Antibody mutants against Streptomyces acyl carrier protein

Target, acyl carrier protein from Streptomyces: MSEITVTTGSQTLDKEELRLLVADILDLDPAEVTDEAHFVDDLDVDSLMALEIAVRLEREYEVKLAEPELASVTSLQSTHALLQDKLQEKA

Starting antibody Fv, numbered sequentially along each chain: VH: EVQLVESGGGLIQPGGSLRLSCAASGFIVSYKSMSWVRQAPGKGLEWVSVIYITGKIKYADSVKGRFTISRDNSKNTLYLQMSSLRAEDTAVYYCAREHNFYFDYWGQGTMVTVSS VL: DIQMTQSPFTLSASVGDRVTITCRASQSINNFLNWYQQKPGKAPKLLIYAATTLQSGVPSRFSGSESGTDFTLTISSLQPEDFATYYCQQSDDYPYTFGQGTKVEIK

In silico complex, binder last:
Amino acid sequence: MSEITVTTGSQTLDKEELRLLVADILDLDPAEVTDEAHFVDDLDVDSLMALEIAVRLEREYEVKLAEPELASVTSLQSTHALLQDKLQEKA
Amino acid sequence: EVQLVESGGGLIQPGGSLRLSCAASGFIVSYKSMSWVRQAPGKGLEWVSVIYITGKIKYADSVKGRFTISRDNSKNTLYLQMSSLRAEDTAVYYCAREHNFYFDYWGQGTMVTVSS
Amino acid sequence: DIQMTQSPFTLSASVGDRVTITCRASQSINNFLNWYQQKPGKAPKLLIYAATTLQSGVPSRFSGSESGTDFTLTISSLQPEDFATYYCQQSDDYPYTFGQGTKVEIK
Repeated sequence: MSEITVTTGSQTLDKEELRLLVADILDLDPAEVTDEAHFVDDLDVDSLMALEIAVRLEREYEVKLAEPELASVTSLQSTHALLQDKLQEKA
Repeated sequence: EVQLVESGGGLIQPGGSLRLSCAASGFIVSYKSMSWVRQAPGKGLEWVSVIYITGKIKYADSVKGRFTISRDNSKNTLYLQMSSLRAEDTAVYYCAREHNFYFDYWGQGTMVTVSS
Repeated sequence: DIQMTQSPFTLSASVGDRVTITCRASQSINNFLNWYQQKPGKAPKLLIYAATTLQSGVPSRFSGSESGTDFTLTISSLQPEDFATYYCQQSDDYPYTFGQGTKVEIK
């Protein structure tokens, strides 16, 4: 009965969509939000902007980010890894 | 300079269909969350639908199942496909750009009149 | 759905008056409250977002405040171009909802 054709892609978070979201929040060109750029150190993110990133992530991906998890929201790369884990939990 | 220009409004009978367009310039439409907001004559504003940067979509309950929001990135245009139109859908329809949690730019609106 | 109750519906004022418009949310919306100005035949224009933050290019006579679920828009000295209808809007949860509007008219 459970004939499952496994399709990839729907379980994988699109990093380029996340880049666009972060760039929108920070009012930057997507090209400025490189994978390794540190939000605070390289992109001048302050505590209000960091909160805005977290709230947008929770809404757009329908996830909840606990306070310890927010420590991983420091670059596009680390945020992508965090969200990938959160979305796999949810599935 | 950011601009949003709606078109495609008109007079239509109940049960009919109509497609609204919103041509965007000064920004890339897929780089922002985009909404449709409507205003019935002499009335207040009502949010209709949003398409997120991620492509996720939400609708107001009053239009769910009848309206479809979409975007065409090659034309930098937002659409609202309306079907099964009712008299209560009569309104000016605005295209609005969302920055974070507010609408920072609006189009001029296009009028949809649903009447026998 | 979150209801936004705006008052008054109509307000008559003279140039130079201090004008206050209030908006109450039916539940906590944190600071996800925006104010728009709309003139006849025109689209709304953003004035204030995040309850208190003035949008770029908006005159400093406009200000917003919040206390719990109560929000205010204040115009410290009304100018001729400020005669319009004003809407509050919550963006805490979908569907986004608007107050019914306050029309500010010349006395």

All structures and binding outcomes here are computed, not measured.

1. Heavy Tyr52 to Leu and heavy Ile53 to Tyr, in CDR-H2. Tyr52 rests against target Glu60, and Ile53 against target Leu20, Leu21 and Asp24. The mutant is predicted to bind far more weakly than the starting design, our reference. It has no reliable pose; a ring at 53 may fit poorly against the leucines.

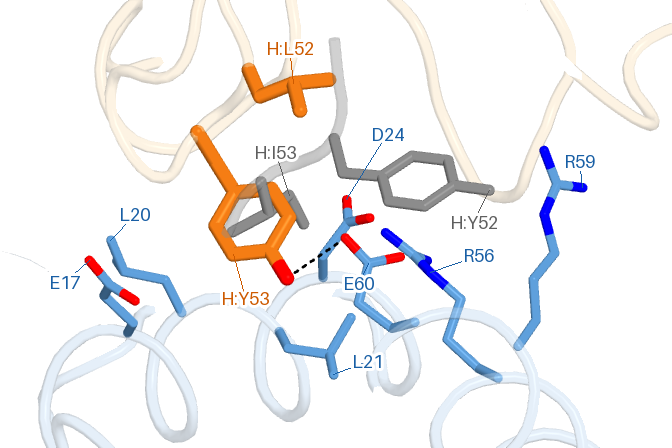
Heavy Tyr52 to Leu and Ile53 to Tyr near target Leu20, Leu21, Asp24 and Glu60, with old side chains gray, new ones orange and target residues blue. Here and below, any dashes link polar atoms that lie close in one sampled model; a bond that most other predictions lack is treated as absent in the text.

2. Heavy Thr54 to Asn and heavy Phe101 to Ala. Thr54 hydrogen-bonds to target Glu60 and touches Tyr61; Phe101, in CDR-H3, covers target Val55, Arg56 and Arg59. Flag on this pair: a large predicted affinity loss. The placement becomes uncertain, plausibly because alanine leaves that helical surface uncovered, though Asn54 may contribute.

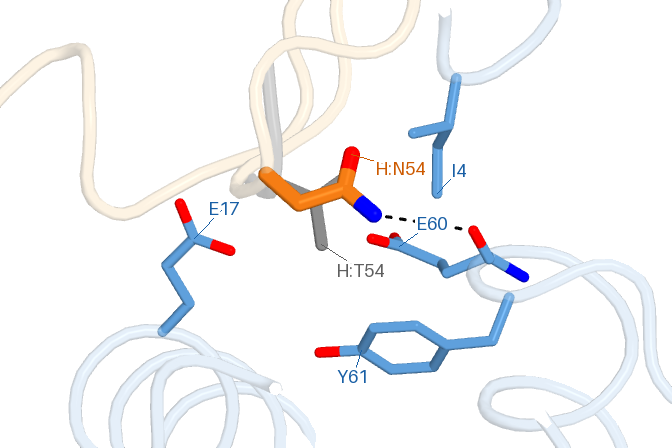
Heavy Thr54 to Asn near target Glu60 and Tyr61.

3. Heavy Tyr31 to Arg, heavy Phe101 to Val and light Asp92 to Asn. Tyr31 contacts target Leu20 and Pro30, Phe101 covers the helix, and the Asp92 backbone hydrogen-bonds to target Arg59. Predicted affinity stands far below that of the reference. No dependable pose emerges, and the loss of two aromatic rings is a possible cause.

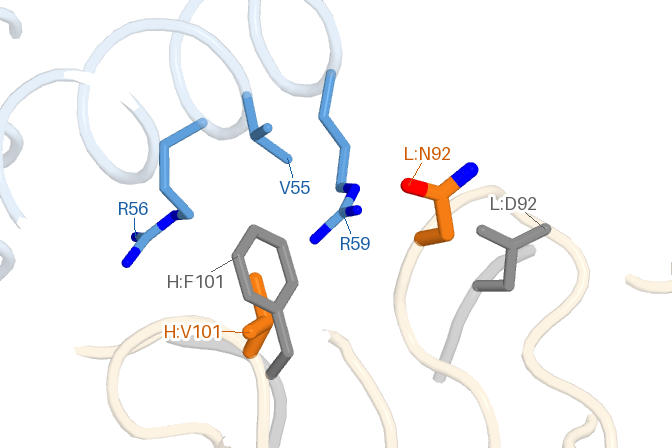
Heavy Phe101 to Val and light Asp92 to Asn near target Val55, Arg56 and Arg59.

4. Heavy Lys56 to Arg, heavy Asn100 to Trp and light Asp92 to Gln. Lys56 forms a salt bridge with target Glu62, while Asn100 and the Asp92 backbone hydrogen-bond to target Arg56 and Arg59, respectively. Our model suggests that these mutations hinder recognition. Gln92 keeps the backbone bond, but the new arginine leaves Glu62 for target Tyr61, and Trp100 exchanges target Arg56 for Ile25 and Glu52. The lost polar contacts may outweigh the new packing.

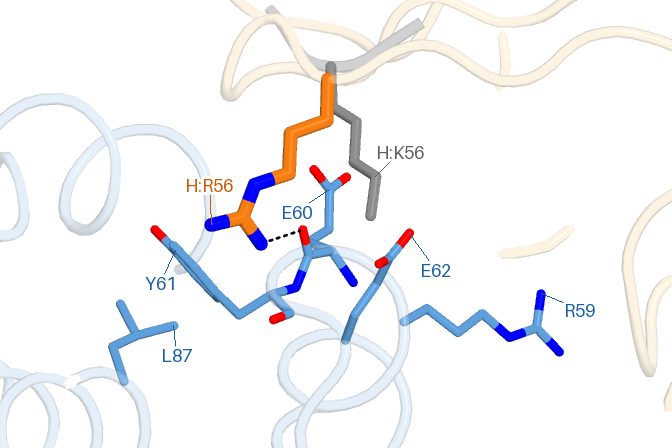
Heavy Lys56 to Arg near target Tyr61 and Glu62.

5. Heavy Asn100 to Phe, replacing the CDR-H3 amide that bonds to target Arg56. In the prediction, this appears to impair binding severely. The pose is unresolved. Phenylalanine's side chain cannot make conventional hydrogen bonds, whereas the tryptophan of mutant 4 bonds to the target Ile25 backbone, so polarity may matter here.

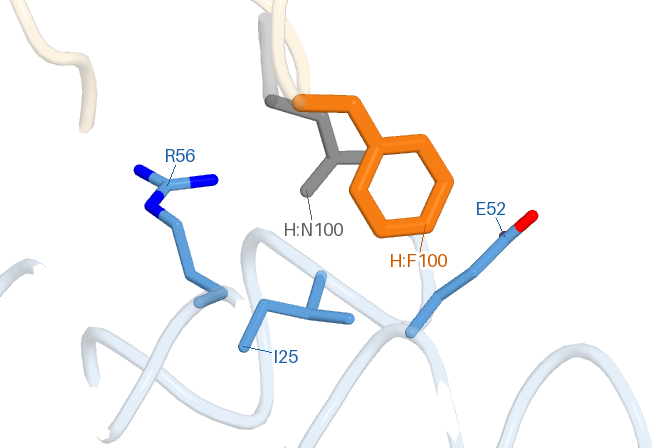
Heavy Asn100 to Phe near target Ile25, Glu52 and Arg56.

6. Heavy Lys56 to Arg alone, at the salt bridge to target Glu62. By the calculation, this probably makes little difference to binding, and the reference stays. Arginine keeps the bridge and bonds to the target Glu60 backbone, but its proximity to target Lys90 may offset that. Mutant 4's loss therefore likely involves its other mutations.

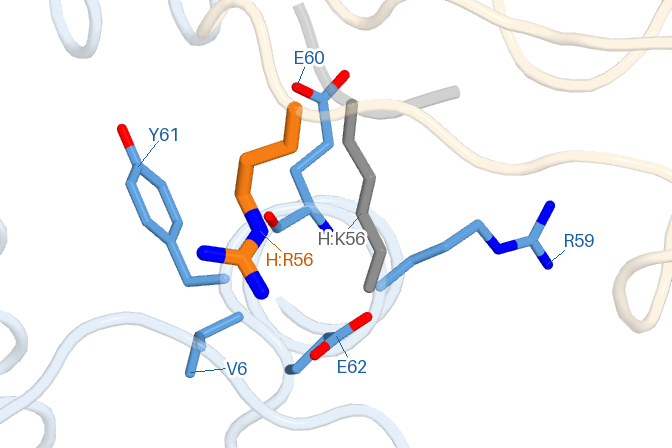
Heavy Lys56 to Arg near target Glu60, Tyr61 and Glu62.

7. Heavy Ser30 to Leu, heavy Tyr31 to Leu and light Tyr96 to Trp. Ser30 grazes target Leu20, Tyr31 meets Leu20 and Pro30, and Tyr96 hydrogen-bonds to target Arg59. Against the reference, this mutant is expected to bind much more weakly. With no trustworthy pose, removal of the Tyr96 hydroxyl is only one candidate explanation.

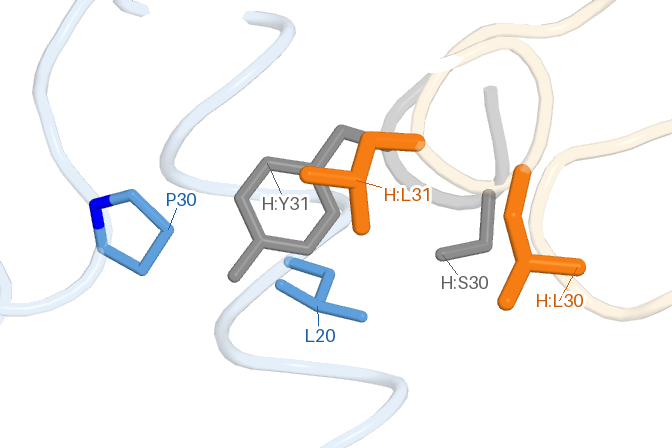
Heavy Ser30 to Leu and Tyr31 to Leu near target Leu20 and Pro30.

8. Heavy Tyr52 to Ala, heavy Ile53 to Phe and light Ser91 to Pro. The heavy pair touches target Glu60 and the Leu20 patch; the Ser91 backbone bonds to target Arg59. Flag on this set: a large computed affinity loss. No convincing complex forms. Proline may distort CDR-L3, and position 53 again carries a ring.

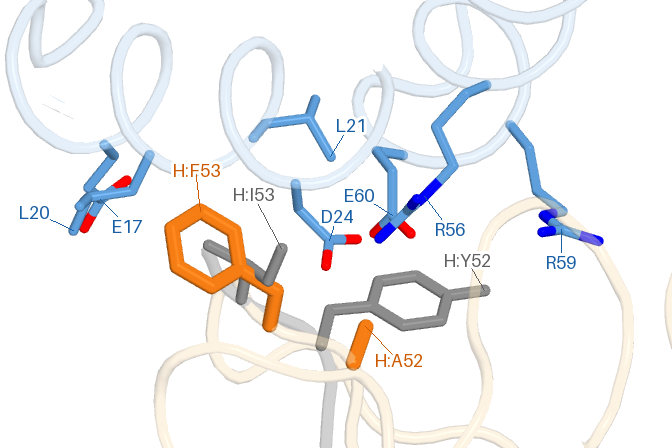
Heavy Tyr52 to Ala and Ile53 to Phe near target Leu20, Leu21 and Glu60.

9. Heavy Ser33 to Val, in CDR-H1, where serine hydrogen-bonds to target Glu60. Predicted affinity stands above that of the reference, and this mutant becomes the new reference. Valine only brushes target Arg56 and Glu60. Heavy Thr54 loses its bond to Glu60, heavy His99 its bond to target Asp24, and heavy Lys32 its packing there. The contacts do not explain the gain.

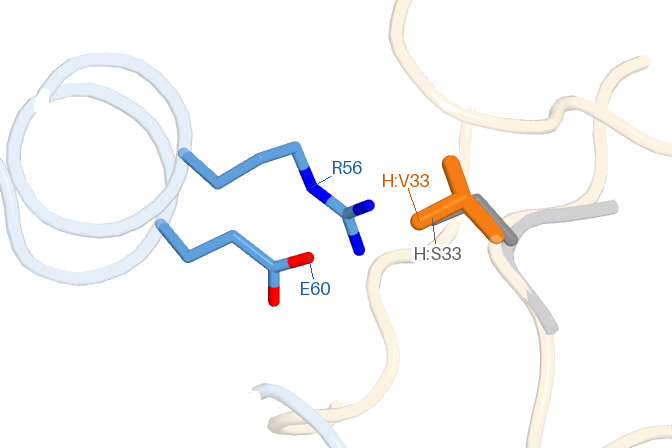
Heavy Ser33 to Val near target Arg56 and Glu60.

10. Heavy Tyr52 to Arg, heavy Ile53 to Leu and light Phe32 to Leu. The original residues lie against target Glu60, the Leu20 patch and Val55, respectively. Our model suggests that the combination greatly hinders recognition. It yields no reliable pose. Arg52 could be repelled by target Arg56 and Arg59, but no mutation is isolated.

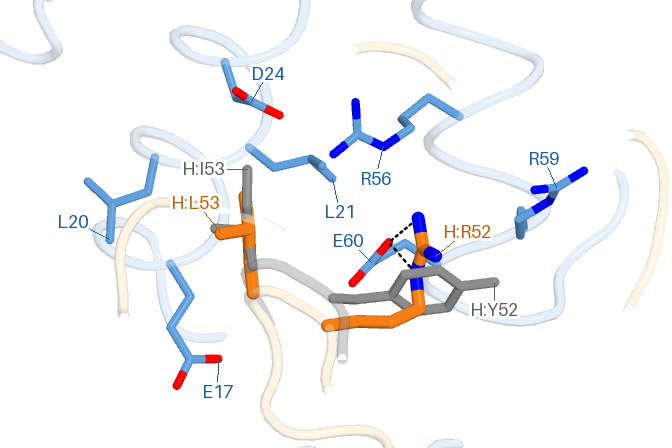
Heavy Tyr52 to Arg and Ile53 to Leu near target Leu20, Arg56, Arg59 and Glu60.

11. Heavy Lys56 to Arg and heavy Phe101 to Gln. Lys56 pairs with target Glu62, and Phe101 spans target Val55, Arg56 and Arg59. The pair appears to impair modelled binding. The salt bridge survives and heavy Thr54 regains its bond to target Glu60, but Gln101 packs only against Arg59. Since the arginine was neutral in mutant 6, the missing ring is the likelier cause.

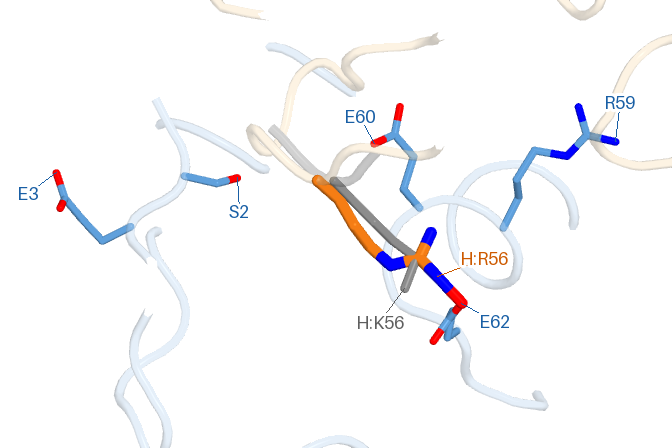
Heavy Lys56 to Arg near target Glu3, Glu60 and Glu62.

12. Heavy His99 to Val, heavy Phe101 to Ala and light Ser91 to Gln. His99 skims target Asp24, Ile25 and Asp27, Phe101 covers the Val55 surface, and the Ser91 backbone holds target Arg59. On the prediction, these mutations probably impair binding badly. The pose is uncertain, as in mutant 2, which shares Ala101.

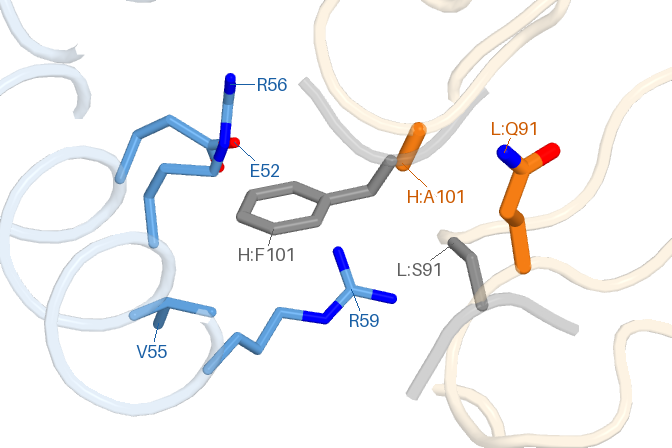
Heavy Phe101 to Ala and light Ser91 to Gln near target Val55, Arg56 and Arg59.

13. Heavy Ile53 to Leu, heavy Lys58 to Tyr and heavy His99 to Arg. Ile53 sits on the target Leu20 patch, Lys58 bridges to target Glu3 and Glu62, and His99 lightly meets the Asp24 region. This mutant is predicted to bind more tightly than the reference and replaces it. Leu53 touches target Glu17 and Leu20, with a backbone bond to Glu60, and Tyr58 bonds to the target Arg59 backbone. Arg99 forms a salt bridge with target Asp24 and bonds to the Asp24 and Ile25 backbone, although heavy Asn100 releases target Arg56. A long cation plausibly suits this acidic patch, but the three mutations share the credit.

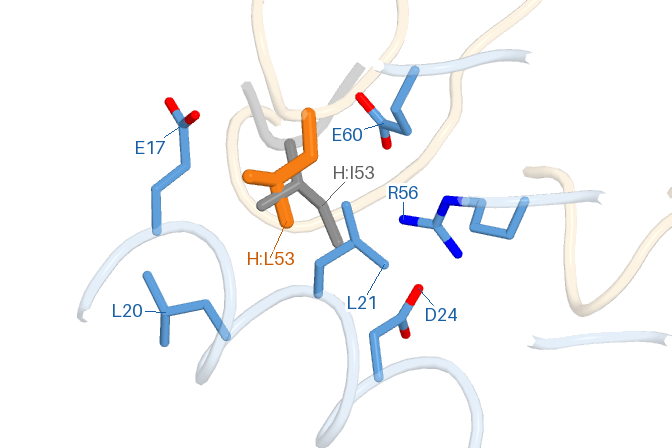
Heavy Ile53 to Leu near target Glu17, Leu20 and Glu60.

14. Heavy Leu53 to Tyr and heavy Asn100 to Asp. Leu53 contacts target Glu17, Leu20 and Glu60; Asn100 bonds to the target Ile25 backbone and lies against Glu52. Flag on these mutations: a large predicted affinity loss. Tyr53 keeps Glu17 and Glu60 but loses Leu20. Asp100 loses the backbone bond and puts a negative charge beside Glu52, so repulsion likely contributes.

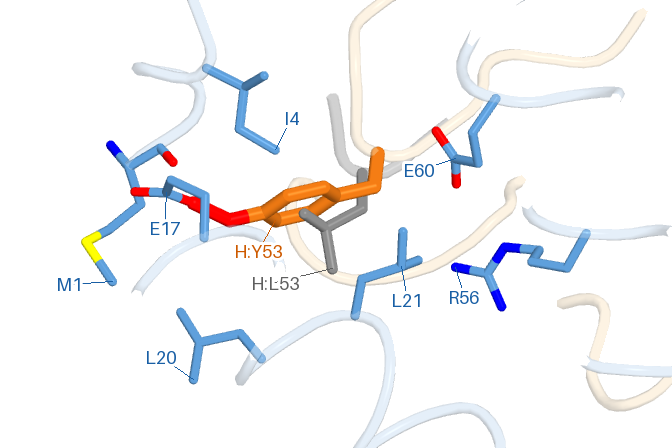
Heavy Leu53 to Tyr near target Glu17, Leu20 and Glu60.

15. Heavy Tyr52 to Val and heavy Lys56 to Ala. Tyr52 now touches target Arg56, Arg59 and Glu60, and Lys56 bridges to target Glu62. Computed affinity stands above that of the reference, so both mutations are kept. Val52 contacts Glu60, and Ala56 touches Glu62 without a bridge. Heavy Tyr58 gains packing against Arg59, and heavy Asn100 recovers its bond to target Arg56. Smaller side chains may let CDR-H2 settle better, despite heavy Lys32 losing its bridge to target Asp24 and heavy Leu53 leaving target Leu20.

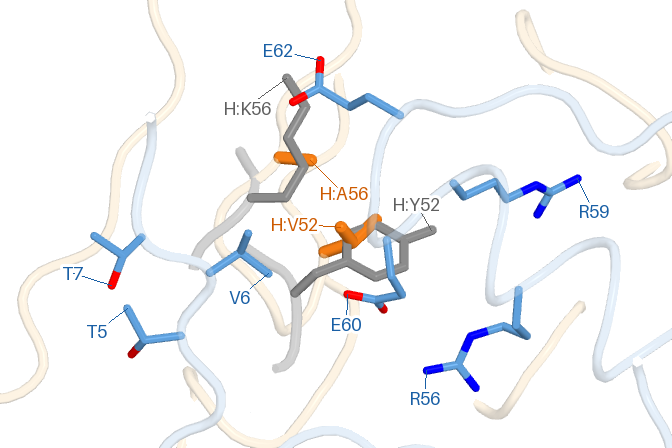
Heavy Tyr52 to Val and Lys56 to Ala near target Arg59, Glu60 and Glu62.

16. Heavy Glu98 to Asp and heavy Phe101 to Ser. Glu98 grazes target Arg59, while Phe101 covers target Glu52, Val55, Arg56 and Arg59. Our model suggests that this pair strongly hinders recognition. Asp98 makes no consistent contact, and Ser101 offers only a hydrogen bond to Arg59, probably a poor substitute for the ring's broad packing.

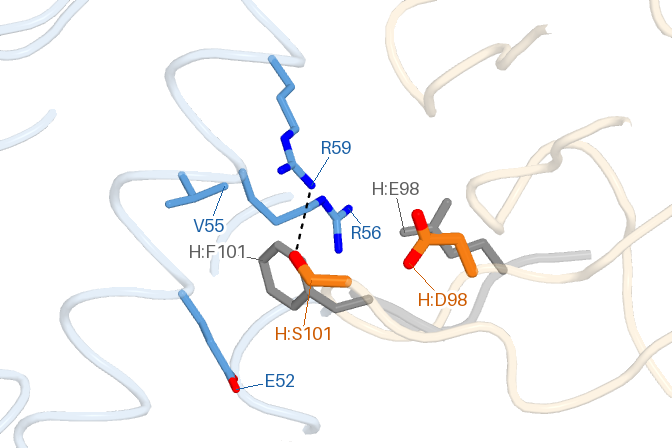
Heavy Glu98 to Asp and Phe101 to Ser near target Glu52, Val55, Arg56 and Arg59.

17. Light Phe32 to Gly, in CDR-L1, where the ring rests on target Leu51 and Glu52. This appears to impair predicted binding severely. No reliable pose remains, presumably because glycine removes the hydrophobic contact and may loosen the loop.

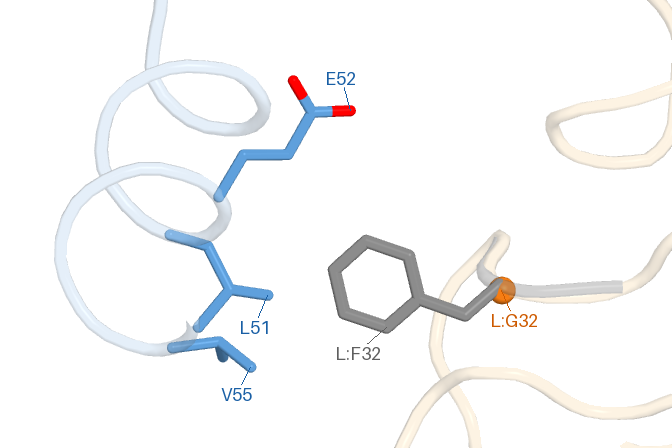
Light Phe32 to Gly, laid onto the earlier design's pose, near target Leu51, Glu52 and Val55.

The best design is mutant 15, with a confidently modelled interface and predicted binding far better than the start. It carries heavy Val33, Val52, Leu53, Ala56, Tyr58 and Arg99.

Final sequence: VH: EVQLVESGGGLIQPGGSLRLSCAASGFIVSYKVMSWVRQAPGKGLEWVSVIVLTGAIYYADSVKGRFTISRDNSKNTLYLQMSSLRAEDTAVYYCARERNFYFDYWGQGTMVTVSS VL: DIQMTQSPFTLSASVGDRVTITCRASQSINNFLNWYQQKPGKAPKLLIYAATTLQSGVPSRFSGSESGTDFTLTISSLQPEDFATYYCQQSDDYPYTFGQGTKVEIK

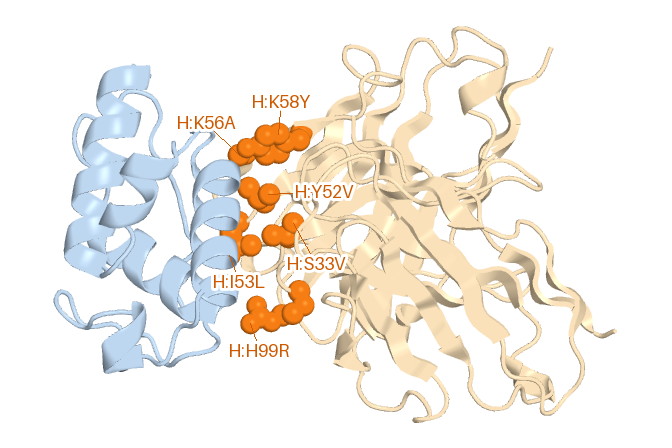
The final complex, with the target pale blue, the antibody pale orange and side chains that differ from the start as orange spheres.

The predictions favor aromatic cover of the target helix from Leu51 to Arg59, supplied by light Phe32 and heavy Phe101. Every mutant replacing either fares worse, though only light Phe32 is changed alone. Target Arg59 is held by the light Ser91 and Asp92 backbones and by tyrosines at light 94, light 96 and heavy 58. Heavy Thr54 hydrogen-bonds to target Glu60.

They also favor a cation at heavy 99 for target Asp24, and a small neutral amide at heavy 100 for target Ile25 and Arg56. Compact nonpolar residues suit heavy 33, 52, 53 and 56, although Val33 alone is tested singly, and the salt bridges to target Glu62 seem dispensable. The predictions argue against rings at heavy 53 or 100, a negative charge beside target Glu52, and shrinking either key phenylalanine.